A minibinder against a spider condensin subunit

The target was a condensin complex subunit 1 C-terminal domain-containing protein from the spider Araneus ventricosus, possibly a single domain of it. The site was largely helical, with hydrophobic side chains bordered by charged ones. All structures and binding effects described here came from computation, not measurement.

Target sequence: MTITLFVLASRDTNIIVRKQIIQSLTNILETYPDNPKAQECWLKCVFPLVQDPENTVQAKVLGVVEEKFLQNMLSDRNEEREALFLLLEKLAHGEYLPYQRYLRKAFKCWQNEKKLK

Starting 80-residue minibinder: MSRRRIRALARRYRRSLRRAVRRRNPEDAIDDAIDMLVEFYRALKRLAGSGDPPDLVADIFVDELLYAGELVGARRRRRQ

Predicted structure:
Amino acid sequence: MTITLFVLASRDTNIIVRKQIIQSLTNILETYPDNPKAQECWLKCVFPLVQDPENTVQAKVLGVVEEKFLQNMLSDRNEEREALFLLLEKLAHGEYLPYQRYLRKAFKCWQNEKKLK
Amino acid sequence: MSRRRIRALARRYRRSLRRAVRRRNPEDAIDDAIDMLVEFYRALKRLAGSGDPPDLVADIFVDELLYAGELVGARRRRRQ
């Protein structure tokens, strides 16, 4: 399955479709956290939706991003901490450098909500 | 709050992180990186004060989080 179809679904005008792709790609990443294609699909299709204009879509994305970047950071489970660093490594260089702004957006939202105590 | 003081804090943190990552296996390096990130965040909040813009704190923390990810990731690739 090409990533192009997932990108198109993530930009569909129907909010139900956008929410479904968020959940489907997040479930895939949770099942295969060390798979590079799962990581790529999630980062390219889900991550940008932190700035989705529909509030319920944006809230859904912020929830799964919080799981991957905050909850996994503080987890006692080594696999969850490793999954976080696999995503951070991807974001730190190469074609994913432009995606760093979505991580900054999420942290600003959490700081404003005082979730980063 | 001075950018100079924040930069000095980040440099000290990064030096400590580099030492820890060199000495440890990847799993222990991740644990050390998380401990250091938590301590860095606490120090950053104290330096920034309660009145500083929250966006600044978030941006600076994300910079160091991404640095840690790159450093740990580079170590993993060499170990494979």
């Amino acid at each position: 399955m090409t990533i192009t179809l997932f990108v198109l679904a993530s930009r569909d005008t129907n909010i139900i479709v956008r929410k479904q792709i968020i959940q489907s790609l997040t479930n895939i990443l949770e099942t295969y956290p060390d798979n590079p294609k799962a990581q790529e699909c999630w980062l390219k299709c889900v991550f940008p939706l932190v700035q989705d204009p529909e509030n319920t879509v944006q809230a859904k994305v912020l929830g799964v991003v919080e799981e991957k970047f905050l909850q996994n950071m503080l987890s006692d489970r080594n696999e969850e901490r490793e999954a976080l660093f696999l995503l951070l490594e991807k974001l730190a260089h190469g074609e994913y450098l432009p995606y760093q702004r979505y991580l900054r957006k999420a942290f600003k939202c959490w700081q404003n909500e005082k979730k980063l105590k | 709050m001075s950018r100079r003081r924040i930069r000095a804090l980040a440099r000290r943190y990064r030096r400590s992180l580099r030492r820890a990552v060199r000495r440890r296996n990847p799993e222990d390096a991740i644990d050390d990186a998380i401990d250091m990130l938590v301590e860095f965040y606490r120090a950053l909040k104290r330096l920034a004060g309660s009145g500083d813009p929250p966006d600044l704190v978030a941006d600076i923390f994300v910079d160091e989080l991404l640095y840690a990810g790159e450093l740990v990731g580079a170590r993993r690739r060499r170990r494979q």

The binder laid its second and third helices across the target's Met73, Phe85, Leu88, Leu103 and Phe107, and made salt bridges to the target's Arg81, Glu89, Arg104 and Lys108. Each mutant was built on and compared with the best design so far, the reference. All substitutions were in the binder.

The first mutant had isoleucine in place of both Val38 and Ala58, and glutamine in place of Lys45. Its binding was expected to be stronger than the starting design's, and it became the reference. Ile58 kept alanine's contact with the target's Phe107 and traded Lys108 for Gln111. Gln45 hydrogen-bonded to the backbone of the target's Leu116, which lysine had only brushed, and Ile38 just reached the target's Leu74. Any of these could have helped.

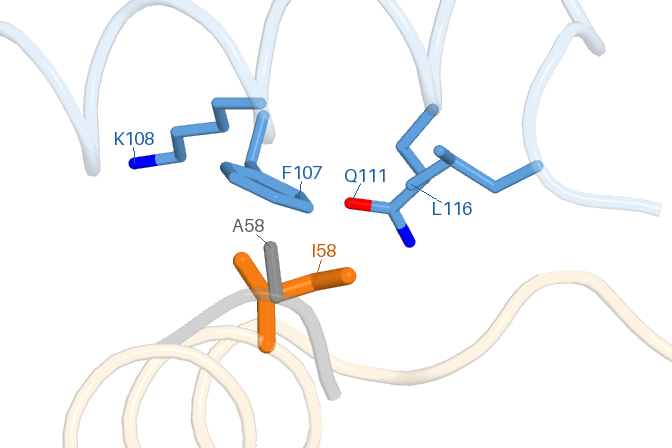
Isoleucine in place of Ala58 by the target's Phe107, Lys108 and Gln111, with the old side chain gray, the new orange and the target blue. Here and below, any dashes link polar atoms that lie close in one sampled model; only those that persist from model to model count as bonds in the text.

With glutamate in place of Gly49, leucine in place of Phe61 and methionine in place of Leu65, predicted performance was far worse than the reference's. No reliable binding mode emerged. Phe61 and Leu65 had both rested on the target's Phe107, so altering them together may have unsettled that patch.

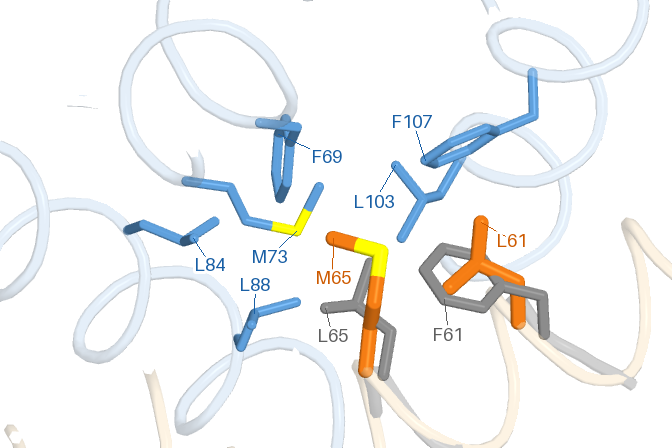
Methionine at 65 and leucine at 61, near the target's Met73, Leu88 and Phe107.

Given tryptophan in place of Tyr41 and methionine in place of both Gly69 and Arg77, the binder was predicted to bind far less readily. Its placement became uncertain. The substitutions removed tyrosine's hydroxyl, a possible partner for the target's Leu116 backbone, and the charge that had paired with the target's Glu89, while adding bulk where glycine had skirted the surface.

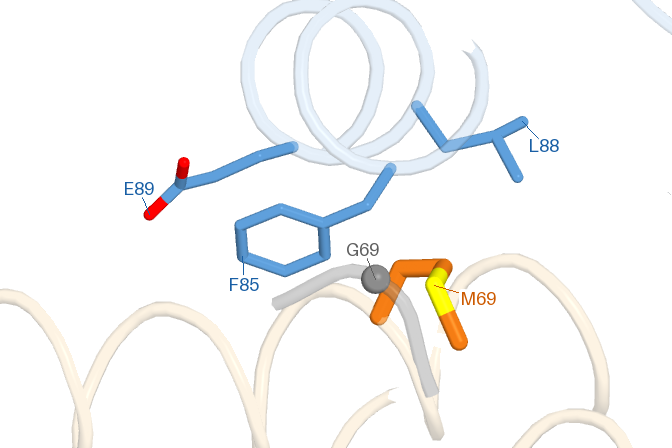
Methionine in place of Gly69, by the target's Phe85, Leu88 and Glu89.

For alanine in place of Ile34, serine in place of Asp59 and lysine in place of Leu65, the expectation was much weaker binding. The model could not place this mutant with confidence. Leu65 had sat among the target's Met73, Leu88 and Phe107, probably a costly place to bury a charge, and serine could not keep aspartate's salt bridge to the target's Arg104.

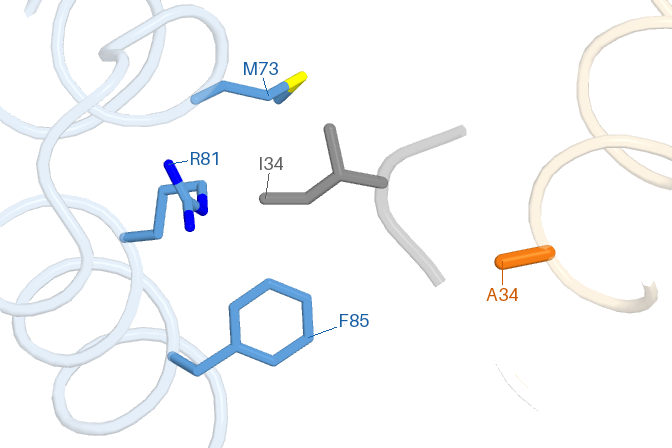
Alanine in place of Ile34, overlaid on the earlier pose by the target's Met73, Arg81 and Phe85.

A mutant with serine in place of Ala33 and methionine in place of Leu65 performed far worse in the prediction. The contacts did not explain this, since both residues kept their partners. A hydroxyl against the target's Phe85 ring may have made Ser33 unfavorable, but that was not tested alone.

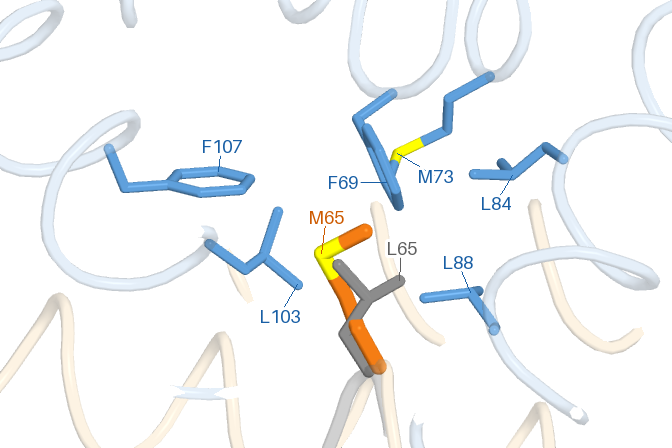
Methionine in place of Leu65, among the target's Met73, Leu88 and Phe107.

With tryptophan in place of Ile34 and threonine in place of Pro54, the modelled binder engaged the target much less readily. Trp34 added the target's Leu84 to isoleucine's partners, and Thr54 settled against the target's Gln111. However, the binder's Leu65 came off the target's Met73, and its Tyr41 no longer packed on Leu116, suggesting that the large ring disturbed the fit.

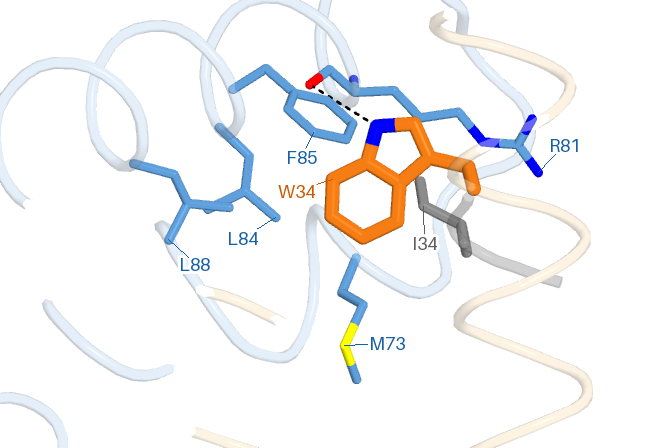
Tryptophan in place of Ile34, by the target's Met73, Arg81, Leu84 and Phe85.

Far weaker binding was expected with proline in place of Ile30 and leucine in place of Tyr41. Pro30 gave up isoleucine's packing on the target's Arg81, Glu82 and Phe85, and the neighboring Asp31 lost its salt bridge to Arg81. Proline lacks a backbone amide hydrogen and may have distorted the helix. Leu41 lay on the target's Leu70, Met73 and Leu74 instead of Leu116.

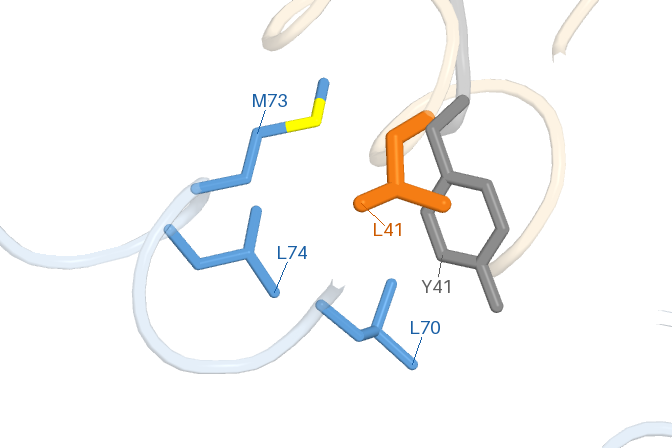
Leucine in place of Tyr41 by the target's Leu70, Met73 and Leu74, with the old binder overlaid on the new pose.

Aspartate in place of Pro54 and isoleucine in place of Gly69 gave worse predicted performance. Asp54 made no lasting contact, whereas Ile69 pressed on the target's Phe85, Leu88 and Glu89. New salt bridges formed elsewhere, but the binder's Ile30 left the target's Arg81 and Glu82, as though filling the space beside glycine had shifted the binder.

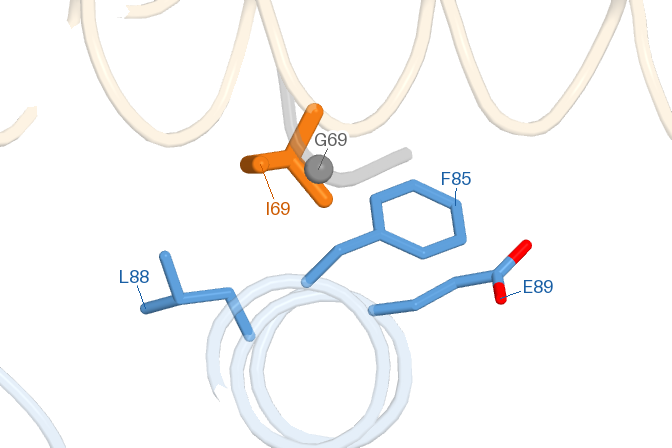
Isoleucine in place of Gly69, by the target's Phe85, Leu88 and Glu89.

With alanine in place of both Ile34 and Glu64, and valine in place of Leu66, the binder was predicted to bind more readily, and this mutant became the reference. Ala34 kept the target's Arg81 and Phe85 but released Met73, Val66 exchanged the target's Leu103 for Ala92, and position 64 stayed out of contact. The binder's Glu27 and Asp31 gained hydrogen bonds to the target's Asn78, and Glu27 was no longer near the like-charged Glu82. The smaller side chains may have let the helices seat better.

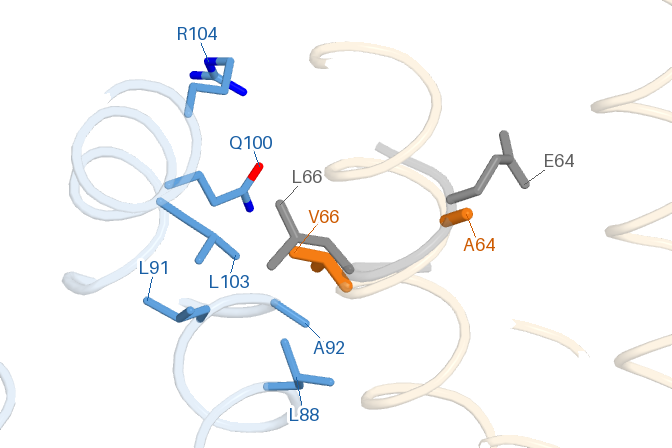
Valine at 66 and alanine at 64, with the target's Leu91, Ala92 and Gln100.

For leucine in place of both Ala33 and Gly73, with glutamate in place of Leu65, expected binding was far weaker than the reference's. No dependable pose was found. Glutamate would have carried a charge into the hydrophobic center, and the leucines may have crowded the target's Phe85 and Glu89.

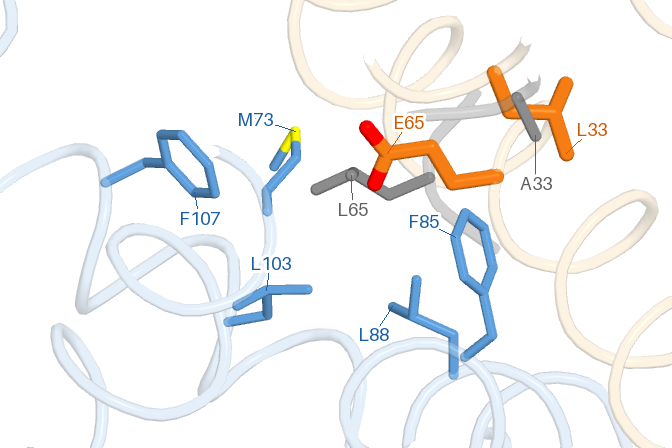
Glutamate at 65 and leucine at 33, overlaid on the earlier pose by the target's Met73, Phe85 and Phe107.

The mutant with valine in place of both Ala34 and Ile38, and lysine in place of Gln45, fared far worse in the model. Val34 touched the target's Met73 instead of Arg81, and the hydrogen bonds to Asn78 disappeared, consistent with a preference for a small residue at 34. Val38 also gave up most of isoleucine's packing on the target's Met73 and Leu74, so the cause could not be isolated.

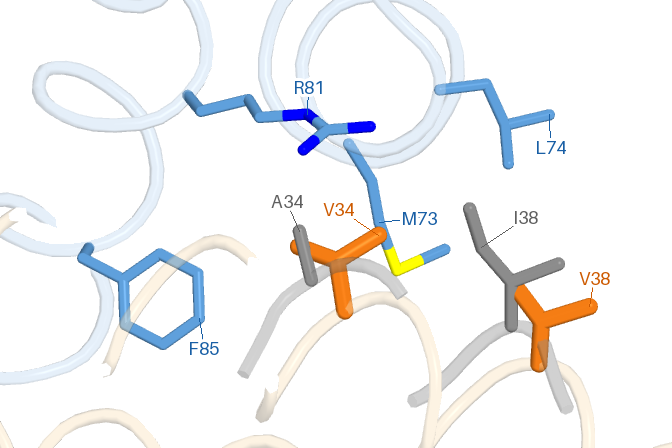
Valine at 34 and 38, by the target's Met73, Leu74, Arg81 and Phe85.

Aspartate in place of Glu27, leucine in place of Val62 and glutamine in place of Leu65 left the binder predicted to bind far less readily. It had no convincing pose. Even an uncharged amide may have been too polar at 65, though leucine could also have fitted poorly where Val62 had met the target's Leu103, Arg104 and Phe107.

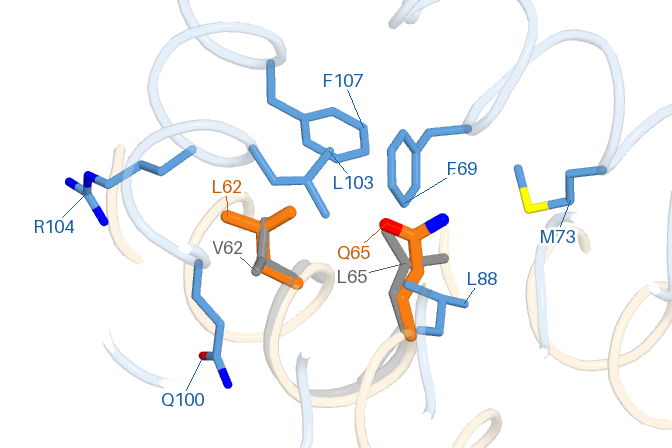
Glutamine at 65 and leucine at 62, near the target's Leu88, Leu103, Arg104 and Phe107.

With leucine in place of Ile30 and serine in place of Asp55, much weaker binding was expected. Leu30 kept isoleucine's partners, and Asp55 had only grazed the target's Lys108. The binder's Glu27 lost its backbone hydrogen bond to the target's Asn78, but the contacts hardly accounted for so large a drop.

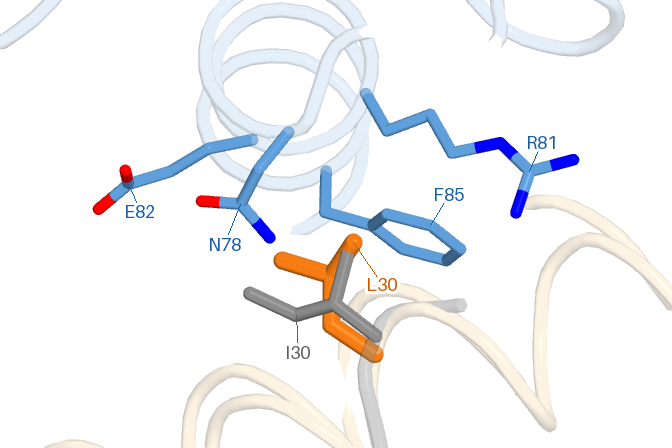
Leucine in place of Ile30, by the target's Asn78, Arg81, Glu82 and Phe85.

Valine in place of Ile30, glycine in place of Ala34 and threonine in place of Ile38 gave predicted performance on par with the reference, which was retained. Val30 held the same partners, Gly34 made only glancing contact, and Thr38 kept the target's Leu74 but not Met73. The binder's Tyr41 moved onto the target's Leu70 and Met73, perhaps offsetting the losses.

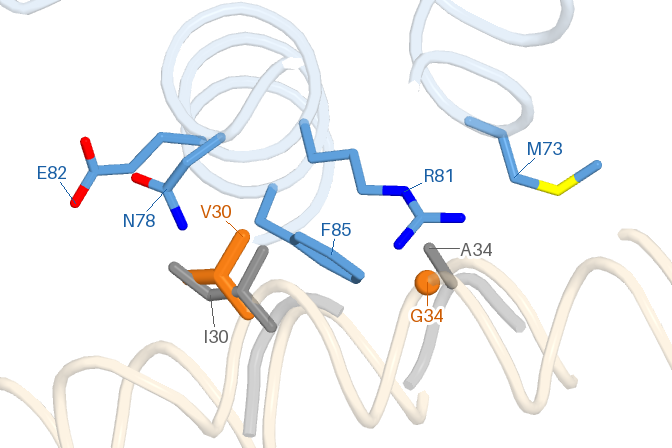
Valine at 30 and glycine at 34, by the target's Met73, Arg81, Glu82 and Phe85.

With methionine in place of Leu65 and leucine in place of Val72, the binder was predicted to bind more readily and became the reference. Met65 kept leucine's partners and also reached the target's Phe69 and Leu103, as a long, flexible, nonpolar chain can. Leu72 stayed on the target's Phe85, joined by the binder's Ala68. Methionine had appeared in two much poorer mutants, so its value probably depended on the accompanying residues.

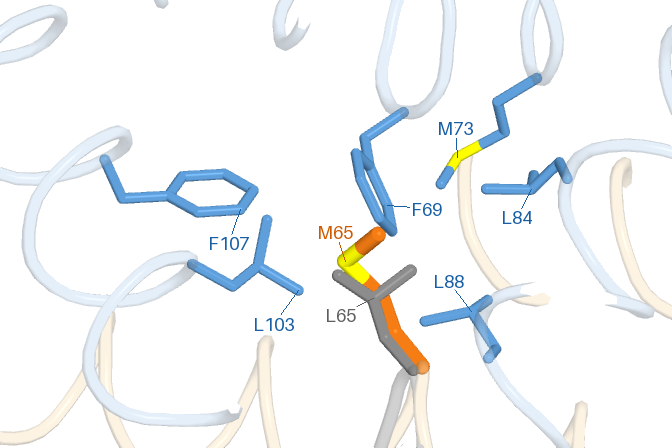
Methionine in place of Leu65, among the target's Phe69, Met73, Leu88, Leu103 and Phe107.

For arginine in place of Gln45, glutamate in place of Met65 and glycine in place of Ala68, expected binding was far weaker. The complex could not be modelled reliably. Charge at 65 was again the likeliest cause, although Gln45's hydrogen bond to the target's Leu116 and Ala68's contact with the target's Phe85 were also at stake.

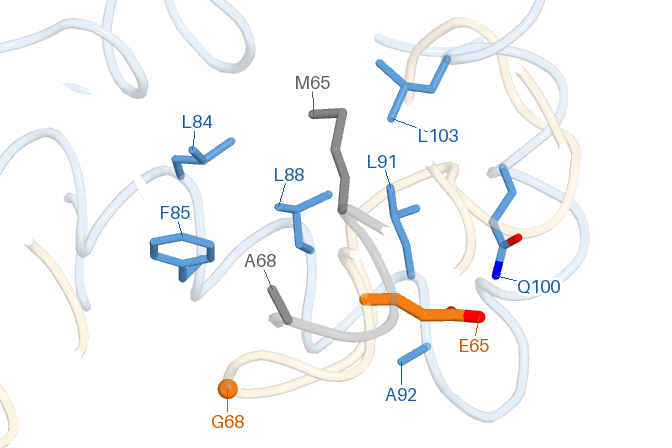
Glutamate at 65 and glycine at 68, overlaid on the earlier pose by the target's Phe85, Leu88 and Leu103.

Serine in place of Met1 and valine in place of Ile30 performed about as well as the reference in the prediction, without displacing it. Position 1 lay off the interface, and Val30, β-branched like isoleucine, still packed against the target's Arg81, Glu82 and Phe85.

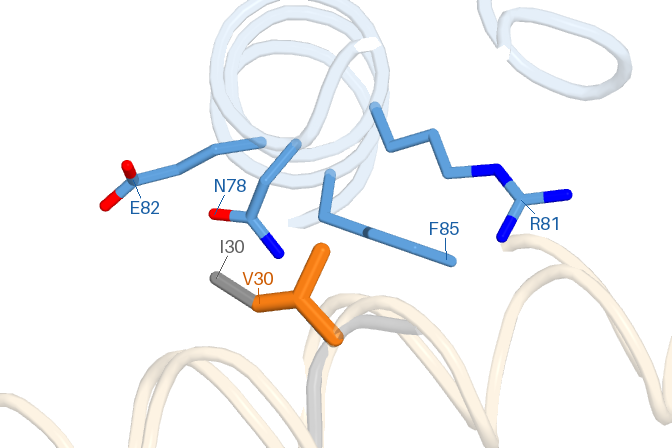
Valine in place of Ile30, by the target's Arg81, Glu82 and Phe85.

With leucine in place of both Arg23 and Tyr41, and valine in place of Leu47, the binder was predicted to bind much as before, and the reference stood. Positions 23 and 47 made no lasting contact, and Leu41 lost tyrosine's packing on the target's Leu116 at little apparent cost. That pointed to proline as the likelier problem in the earlier Leu41 mutant.

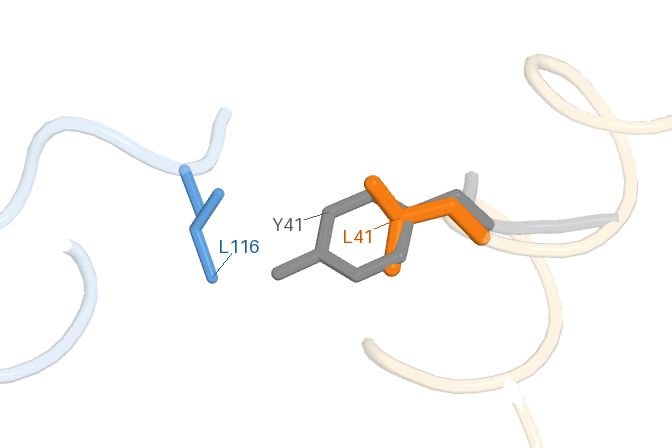
Leucine in place of Tyr41, near the target's Leu116.

The best design was the mutant that introduced Met65 with Leu72, carrying forward Ala34, Ile38, Gln45, Ile58, Ala64 and Val66. It had a confidently modelled interface and was predicted to bind far better than the starting design.

Final sequence: MSRRRIRALARRYRRSLRRAVRRRNPEDAIDDAADMLIEFYRALQRLAGSGDPPDLVIDIFVDAMVYAGELLGARRRRRQ

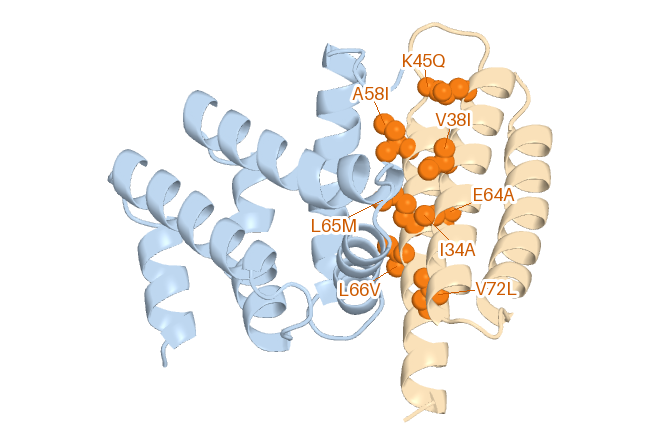
The whole final complex, with the target pale blue, the binder pale orange and side chains differing from the start as orange spheres.

For this target, the predictions favored a nonpolar center, with methionine or leucine at binder position 65 and Ile58, Phe61 and Val62 around the target's Phe107. Near the target's Phe85 they favored isoleucine or valine at 30, leucine at 72, and small residues at 33, 34, 68 and 69. At the rim, the best model paired the binder's Asp31 and Asp35 with the target's Arg81, Asp55 with Lys108, Asp59 and Asp63 with Arg104, and Arg76 and Arg77 with Glu89. Since substitutions always came in groups, the warnings were inferences, but the predictions argued against charged or polar side chains at 65, proline at 30, and added bulk at 33, 34 or 69.